# Designing a minibinder against a mercury transporter

The binder covers a patch of a mercury transporter from Alphaproteobacteria where a helix lies beside a strand and nearby loops. The helix offers threonine, proline, isoleucine and lysine side chains, the loops add alanines and a phenylalanine, and the strand carries acidic groups.

The target sequence, which may be one domain of the transporter, is: MKTSLRKLTAGAALIVIATSMTACSQASAEQNSAQAPNVQAVATQASASFAIEKMTCATCPISVKKAMKRVDGVKTVEVDFATKIATVVYDPAVTTPTEIAAASTNVGYPASETTS

The starting design is a helical minibinder of 65 residues: SREMRRRFLRYVRRTARRVARTASSPKARRKAAWLIAIADEIERRGGDDMMDDLAELFRRMLALA

Modelled complex:
Amino acid sequence: MKTSLRKLTAGAALIVIATSMTACSQASAEQNSAQAPNVQAVATQASASFAIEKMTCATCPISVKKAMKRVDGVKTVEVDFATKIATVVYDPAVTTPTEIAAASTNVGYPASETTS
Amino acid sequence: SREMRRRFLRYVRRTARRVARTASSPKARRKAAWLIAIADEIERRGGDDMMDDLAELFRRMLALA
């Protein structure tokens, strides 16, 4: 059943397989730049903590987590209801703590960074 | 799956109450109290959008208990 790829039309499929991989690495010659900083391996991850206000309801931390996770570049969000602190891992090449805090603020939970 | 939501919320509350009374870990007891409150809030408001998050938090509580 692994025929879906090769059976498209045999001969031409070569191009799709080989080129799609190389096309994905359009900077194919730039593997050293390793920037396809689209990967964690590039060490372009950062973390920040945020004090969250108005988080008075039991489901509020879930709402904050979901809002922050929607920001492009956010990798993980953990929200602690007891301390009112959200801890976020994100890609600093894509987003900033200011944008992440704004996402929480926009859904009704003012957030301010506590670690920078 | 409104019925499935209600069944899971009841299960979570029942189990979390047990953990809140019997667990030796203060973190587990604190999470148990929080889970009870979450379950009550979801049941009151409805919606399935937080059920996966509740399930993860529930599992983490059990790991601490």
């Amino acid at each position: 059943m692994k025929t879906s790829l090769r059976k498209l039309t045999a001969g031409a499929a070569l191009i799709v397989i080989a080129t799609s991989m190389t096309a994905c690495s359009q900077a194919s010659a730039e593997q050293n730049s390793a920037q396809a900083p689209n990967v964690q391996a590039v060490a372009t991850q950062a973390s920040a903590s945020f004090a969250i206000e108005k988080m008075t309801c039991a489901t509020c931390p879930i709402s904050v987590k979901k809002a922050m996770k929607r920001v492009d570049g956010v990798k993980t969000v953990e929200v602690d209801f007891a301390t009112k602190i959200a801890t976020v891992v994100y890609d600093p090449a894509v987003t900033t703590p200011t944008e992440i805090a704004a996402a929480s603020t926009n859904v009704g939970y003012p957030a301010s960074e506590t670690t920078s | 799956s409104r019925e499935m939501r209600r069944r899971f919320l009841r299960y979570v509350r029942r189990t979390a109450r047990r953990v809140a009374r019997t667990a030796s870990s203060p973190k587990a007891r604190r999470k148990a109290a929080w889970l009870i409150a979450i379950a009550d809030e979801i049941e009151r408001r409805g919606g399935d959008d937080m059920m996966d998050d509740l399930a993860e938090l529930f599992r983490r509580m059990l790991a601490l208990a």

All structures and binding effects described here are computed predictions, and none is a laboratory measurement. Each mutant is made from the best design so far, called the baseline, and is compared with it. Substitutions always refer to the binder.

1. What happens when I38A shortens a side chain in the binder's second helix that rests against target A58 and I62? The substitution is predicted to be harmless, and the starting design remains the baseline. Alanine keeps the contact with A58 but no longer reaches I62, while binder I42 settles against target T59. That new contact may make up for the lost one.

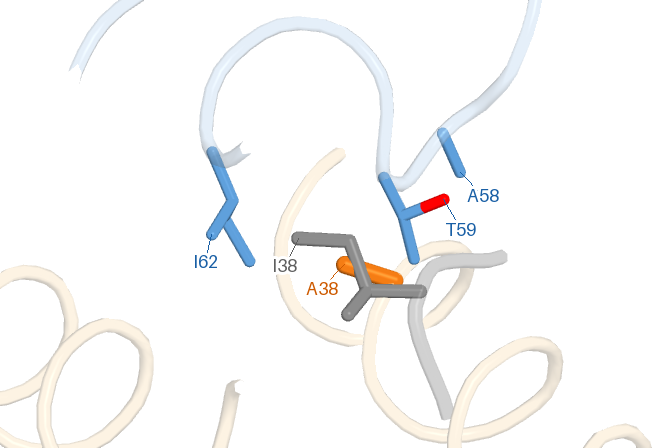
I38A is shown with the old side chain in gray, the new one in orange, and target A58, T59 and I62 in blue. Here and below, any dashes link polar atoms that lie close in one sampled model; the text counts only contacts that most of the models share.

2. Binder A39 has no lasting contact with the target, while the backbone of D49 forms a hydrogen bond with target K66. How do A39T and D49E fare together? The mutant scores about level with the baseline and is set aside. Neither new residue engages the target steadily, binder I38 loses touch with target I62, and binder R60 comes near the similarly charged target K65. The backbone hydrogen bond appears to be dispensable here.

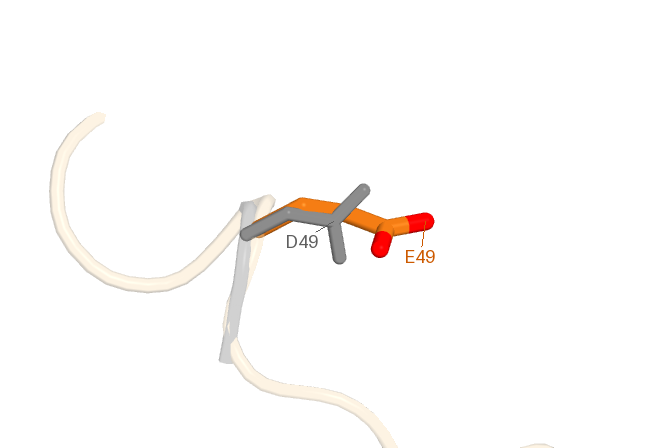
D49E is shown with the old binder laid onto the new pose, and no target residue lies close enough to be drawn.

3. In the third helix, binder D53 lies against target I62 and forms salt bridges with K65 and K66. What does D53F do by replacing its charge with an aromatic ring? The mutant is predicted to bind worse. Its placement on the target is uncertain, so new contacts cannot be described. Phenylalanine cannot form a salt bridge, and any added hydrophobic surface probably fails to repay that loss.

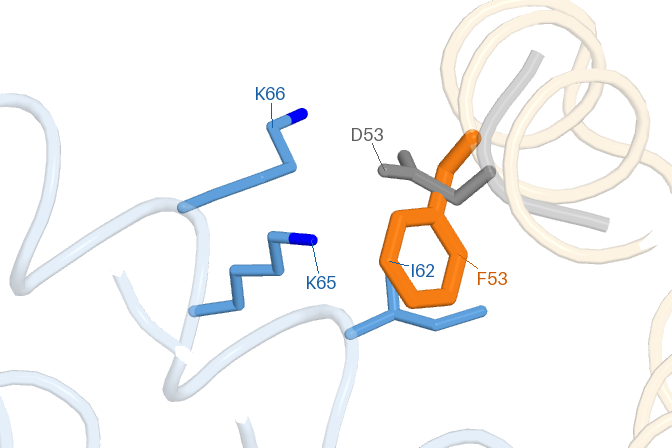
D53F is shown with target I62, K65 and K66.

4. Binder W34 sits against target A58, P61 and F81 and donates a hydrogen bond to the backbone of A58. How does another aromatic donor, introduced by W34Y, compare? It is predicted to bind more weakly, and no reliable arrangement of the complex emerges. Tyrosine has a smaller ring system with its donor in a different place, so it may be unable to supply the packing and the hydrogen bond at once.

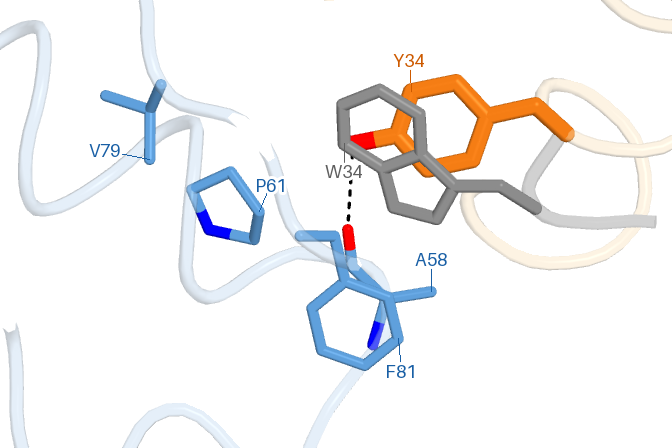
W34Y is shown with target A58, P61, V79 and F81.

5. What if I38A, which trims the side chain touching target A58 and I62, is combined with G47L, at a loop glycine with no stable target contact? This mutant is predicted to bind better, and both substitutions enter the baseline. L47 rests on target T59, while A38 only grazes A58 and T59. Binder W34 now also reaches target I62, and binder E41 gains hydrogen bonds to T59 and the A58 backbone. Since I38A alone makes little difference, the leucine is the likely source of the gain, although it may rely on the room that alanine leaves.

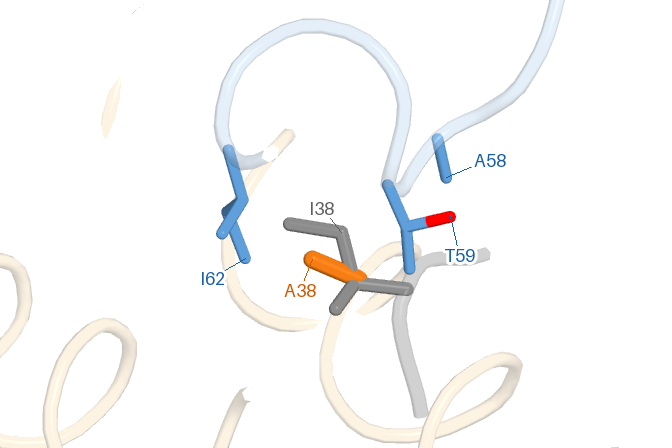
I38A, one substitution of the pair, is shown with target A58, T59 and I62.

6. Binder W34 now lies against target P61, I62 and F81, still hydrogen bonded to the A58 backbone. What is the effect of W34F? The mutant scores far below the baseline, and its position on the target cannot be assigned with confidence. Phenylalanine is smaller than tryptophan and has no side-chain donor. Together with the tyrosine result, this suggests that the site needs the particular shape and NH group of the indole ring.

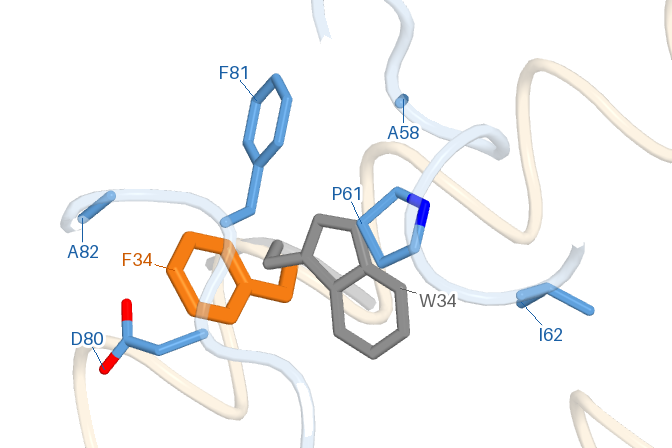
W34F is laid onto the earlier design's pose, among target A58, P61, I62, D80, F81 and A82.

7. Binder R60 forms a salt bridge with target E78. What follows when R60V puts a small hydrophobic residue there? The mutant is predicted to bind more tightly and becomes the baseline. V60 makes no persistent contact with the target, and elsewhere binder E41 gains packing against target A58. These contacts do not readily explain the gain. One possibility is that arginine pays for its salt bridge through repulsion from nearby target K65.

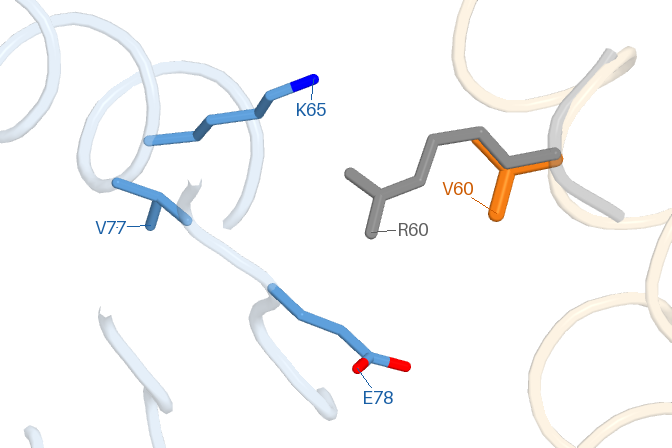
R60V is shown with target K65, V77 and E78.

8. Binder L57 leans against target K65. How does L57E, which trades a hydrophobic side chain for an acid, affect the design? It is predicted to be helpful and is carried forward. E57 forms a salt bridge with K65, although it also sits near the negative target E78, and binder K27 loses its own salt bridge with E78. Pairing with the lysine's charge seems to outweigh those costs.

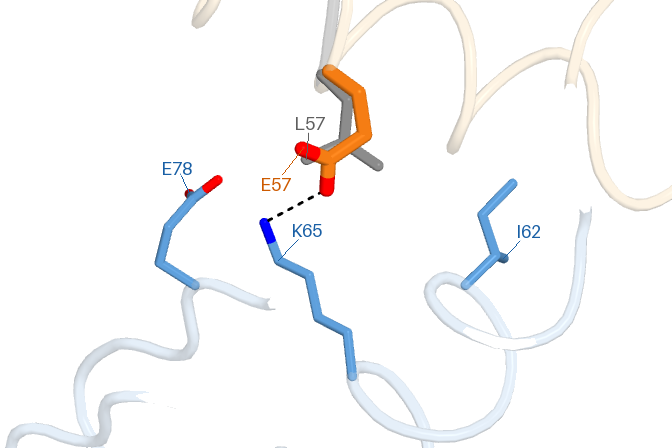
L57E is shown with target I62, K65 and E78.

9. In the second helix, binder R30 forms a salt bridge with target D80 and touches A82. What comes of R30K, which keeps the positive charge? The mutant is predicted to bind worse. Lysine preserves the bridge to D80 but loses the contact with A82. Arginine's longer reach and broad, flat tip probably provide a fit that charge alone does not.

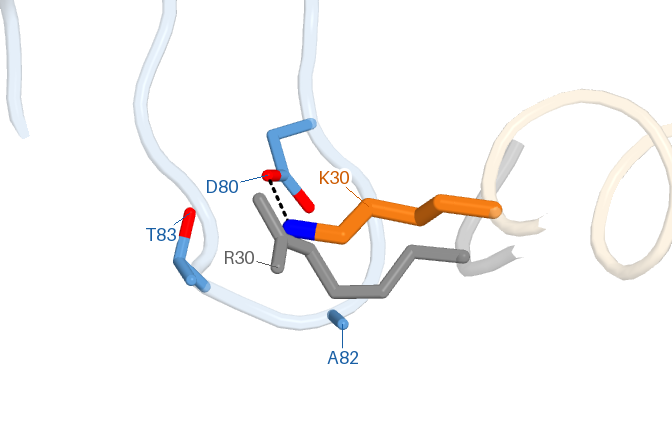
R30K is shown with target D80, A82 and T83.

10. Binder E41 lies against target A58 and T59, and binder M50 covers T59 and I62. What happens when E41K and M50R make both positions positive? The mutant is predicted to bind far more weakly, with no dependable pose from which to read contacts. Burying charges against this largely nonpolar patch, close to the target's lysines, is plausibly costly. Because the substitutions arrive together, the loss cannot be assigned to either one.

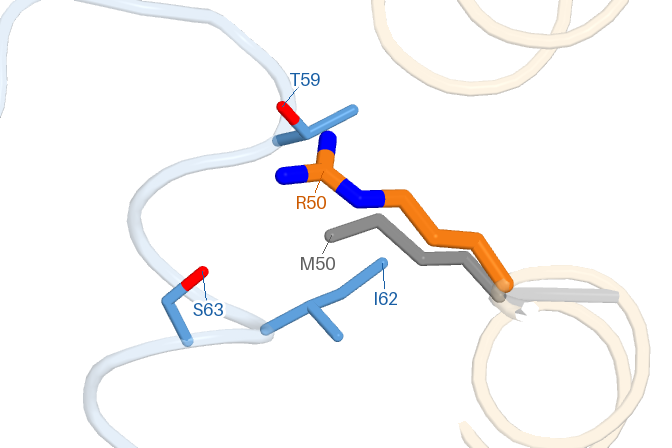
M50R is laid onto the earlier design's pose, beside target T59, I62 and S63.

11. How does R30H fare, placing a compact ring where the binder's arginine reaches target D80 and A82? It scores far below the baseline. Histidine holds no steady contact with the target, so both the salt bridge and the packing are gone. It is probably too short to span the gap, and it is mostly uncharged at neutral pH.

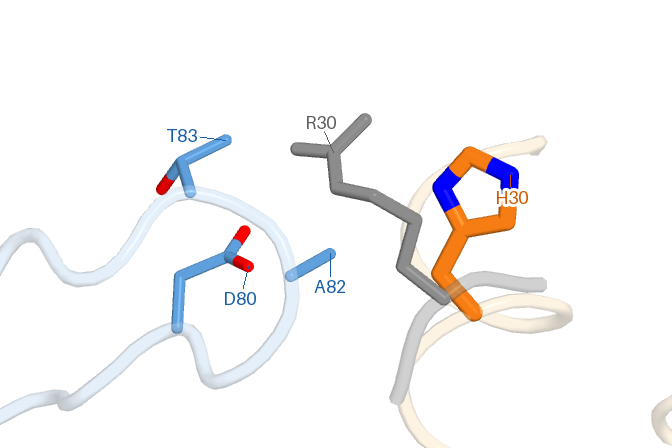
R30H is shown with target D80, A82 and T83.

12. Binder I42 only brushes target T59 and I62. What is the result of shortening it with I42A? The substitution is predicted to be harmful. Alanine retains a faint contact with T59, and binder L54 now meets target I62. Such small changes at the interface do not explain the loss well, though isoleucine may help support the neighboring binder side chains that do the packing.

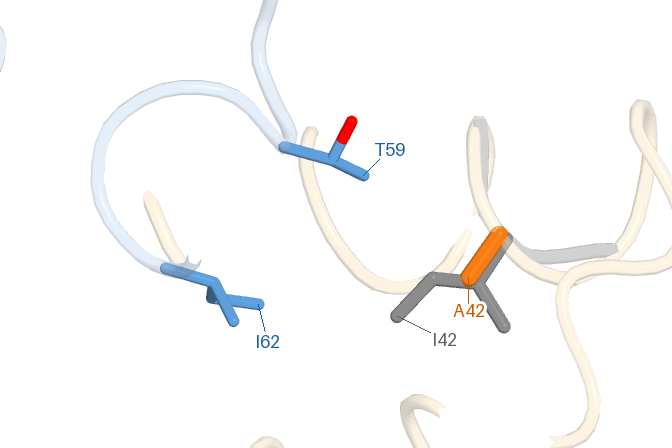
I42A is shown with target T59 and I62.

13. Binder E57 pairs with target K65 while lying near target E78. What does E57D, which shortens the acid by one carbon, do? The mutant is predicted to bind about as well as the baseline, which keeps its glutamate. Aspartate has the same salt bridge and the same acidic neighbor, and binder E56 gains a bridge to target K69. The position appears to accept either length of acid.

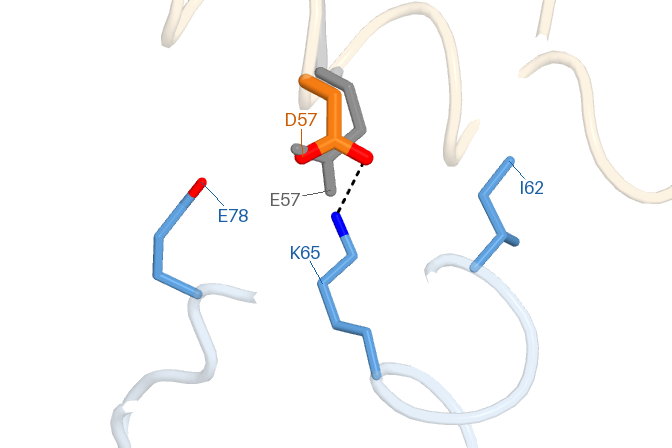
E57D is shown with target I62, K65 and E78.

14. Binder K31 forms a salt bridge with target E78, as binder E57 does with target K65. What if K31N and E57Q turn both into neutral amides? The mutant is predicted to bind far worse. N31 loses steady contact and Q57 merely rests against K65, although binder K27 regains its bridge to E78. The lost charge pairs are the likely cause, but this mutant cannot show how much each contributes.

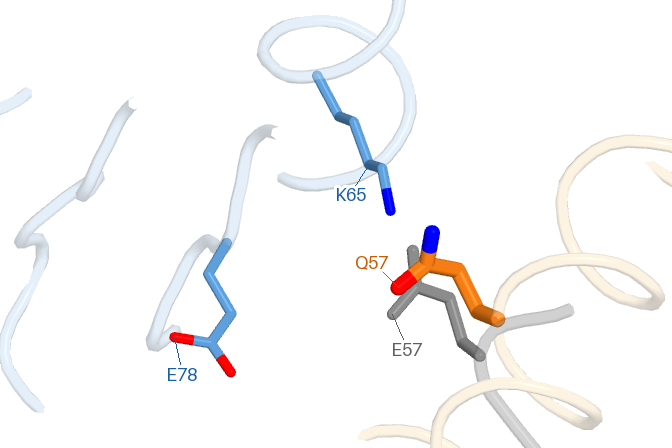
E57Q is shown with target K65 and E78.

15. What does R30E do by reversing the charge of the binder residue that meets target D80 and A82? The mutant scores below the baseline. Glutamate lies near D80, where like charges should repel, and the A82 contact is lost. The predicted harm is nevertheless smaller than with histidine, a difference that the contacts do not explain.

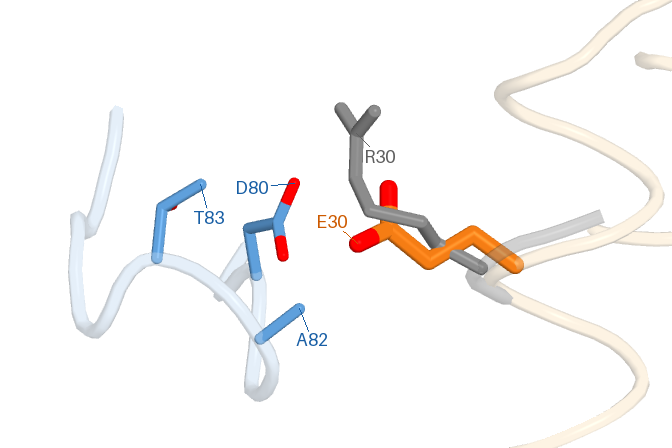
R30E is shown with target D80, A82 and T83.

16. Binder A38 lightly touches target A58 and T59, and binder E41 sits more firmly against the same residues. How does the combination of A38G and E41K turn out? It is predicted to be very harmful, and the bound arrangement is uncertain. Glycine may loosen the helix, while lysine may suit this surface poorly. E41K also appears in mutant 10, which makes it a suspect, but neither mutant tests it alone.

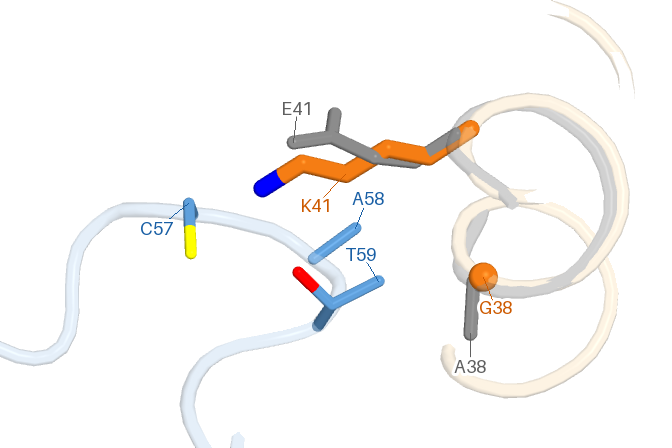
E41K and A38G are laid onto the earlier design's pose, beside target C57, A58 and T59.

17. What happens when R30M removes the binder's charge facing target D80 and A82, while E57D shortens the acid paired with target K65? The mutant is predicted to bind much more weakly. Methionine only skims D80 and A82, whereas D57 keeps the salt bridge with K65 and remains near target E78. Since E57D alone is predicted to be harmless on this baseline, losing the arginine is the probable cause.

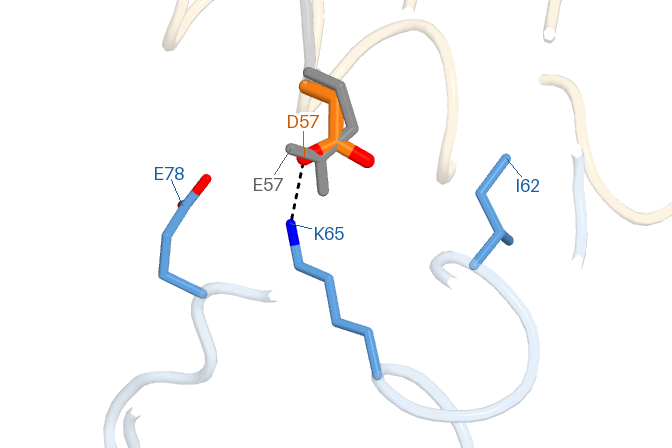
E57D, one substitution of the pair, is shown with target I62, K65 and E78.

The best design overall is mutant 8, which carries I38A, G47L, L57E and R60V. It is predicted to bind far better than the starting design, and its interface is modelled with confidence.

Its sequence is: SREMRRRFLRYVRRTARRVARTASSPKARRKAAWLIAAADEIERRGLDDMMDDLAEEFRVMLALA

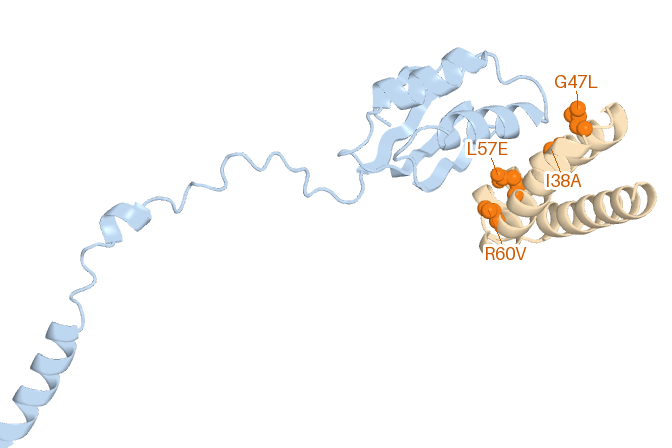
The whole final complex is shown with the target in pale blue, the binder in pale orange, and the side chains that differ from the start as orange spheres.

Against this target, the predictions favor a closely packed center bordered by matched charges. At the center, binder position 34 calls for tryptophan, which fits against target P61, I62 and F81 and hydrogen bonds to the A58 backbone. Binder E41, L47 and M50 surround target T59, with E41 also reaching A58 and M50 reaching I62. Position 38 can be as small as alanine, while position 42 does better with isoleucine despite its light contact.

Around that center, the favored binder presents bases to the target's acidic strand and acids to the lysines of its helix. Arginine at position 30, facing target D80 and A82, outperforms every replacement tried, and binder K31 pairs with target E78. Binder D53 meets target K66, and either glutamate or aspartate at position 57 serves target K65. At position 60, valine is favored over arginine, so a salt bridge is not always worth keeping.

The predictions argue against smaller aromatic rings at position 34, replacing the arginine at 30, and putting phenylalanine at 53. With less certainty about the individual substitutions, they also disfavor neutralizing 31 and 57 together, and pairing lysine at 41 with either arginine at 50 or glycine at 38.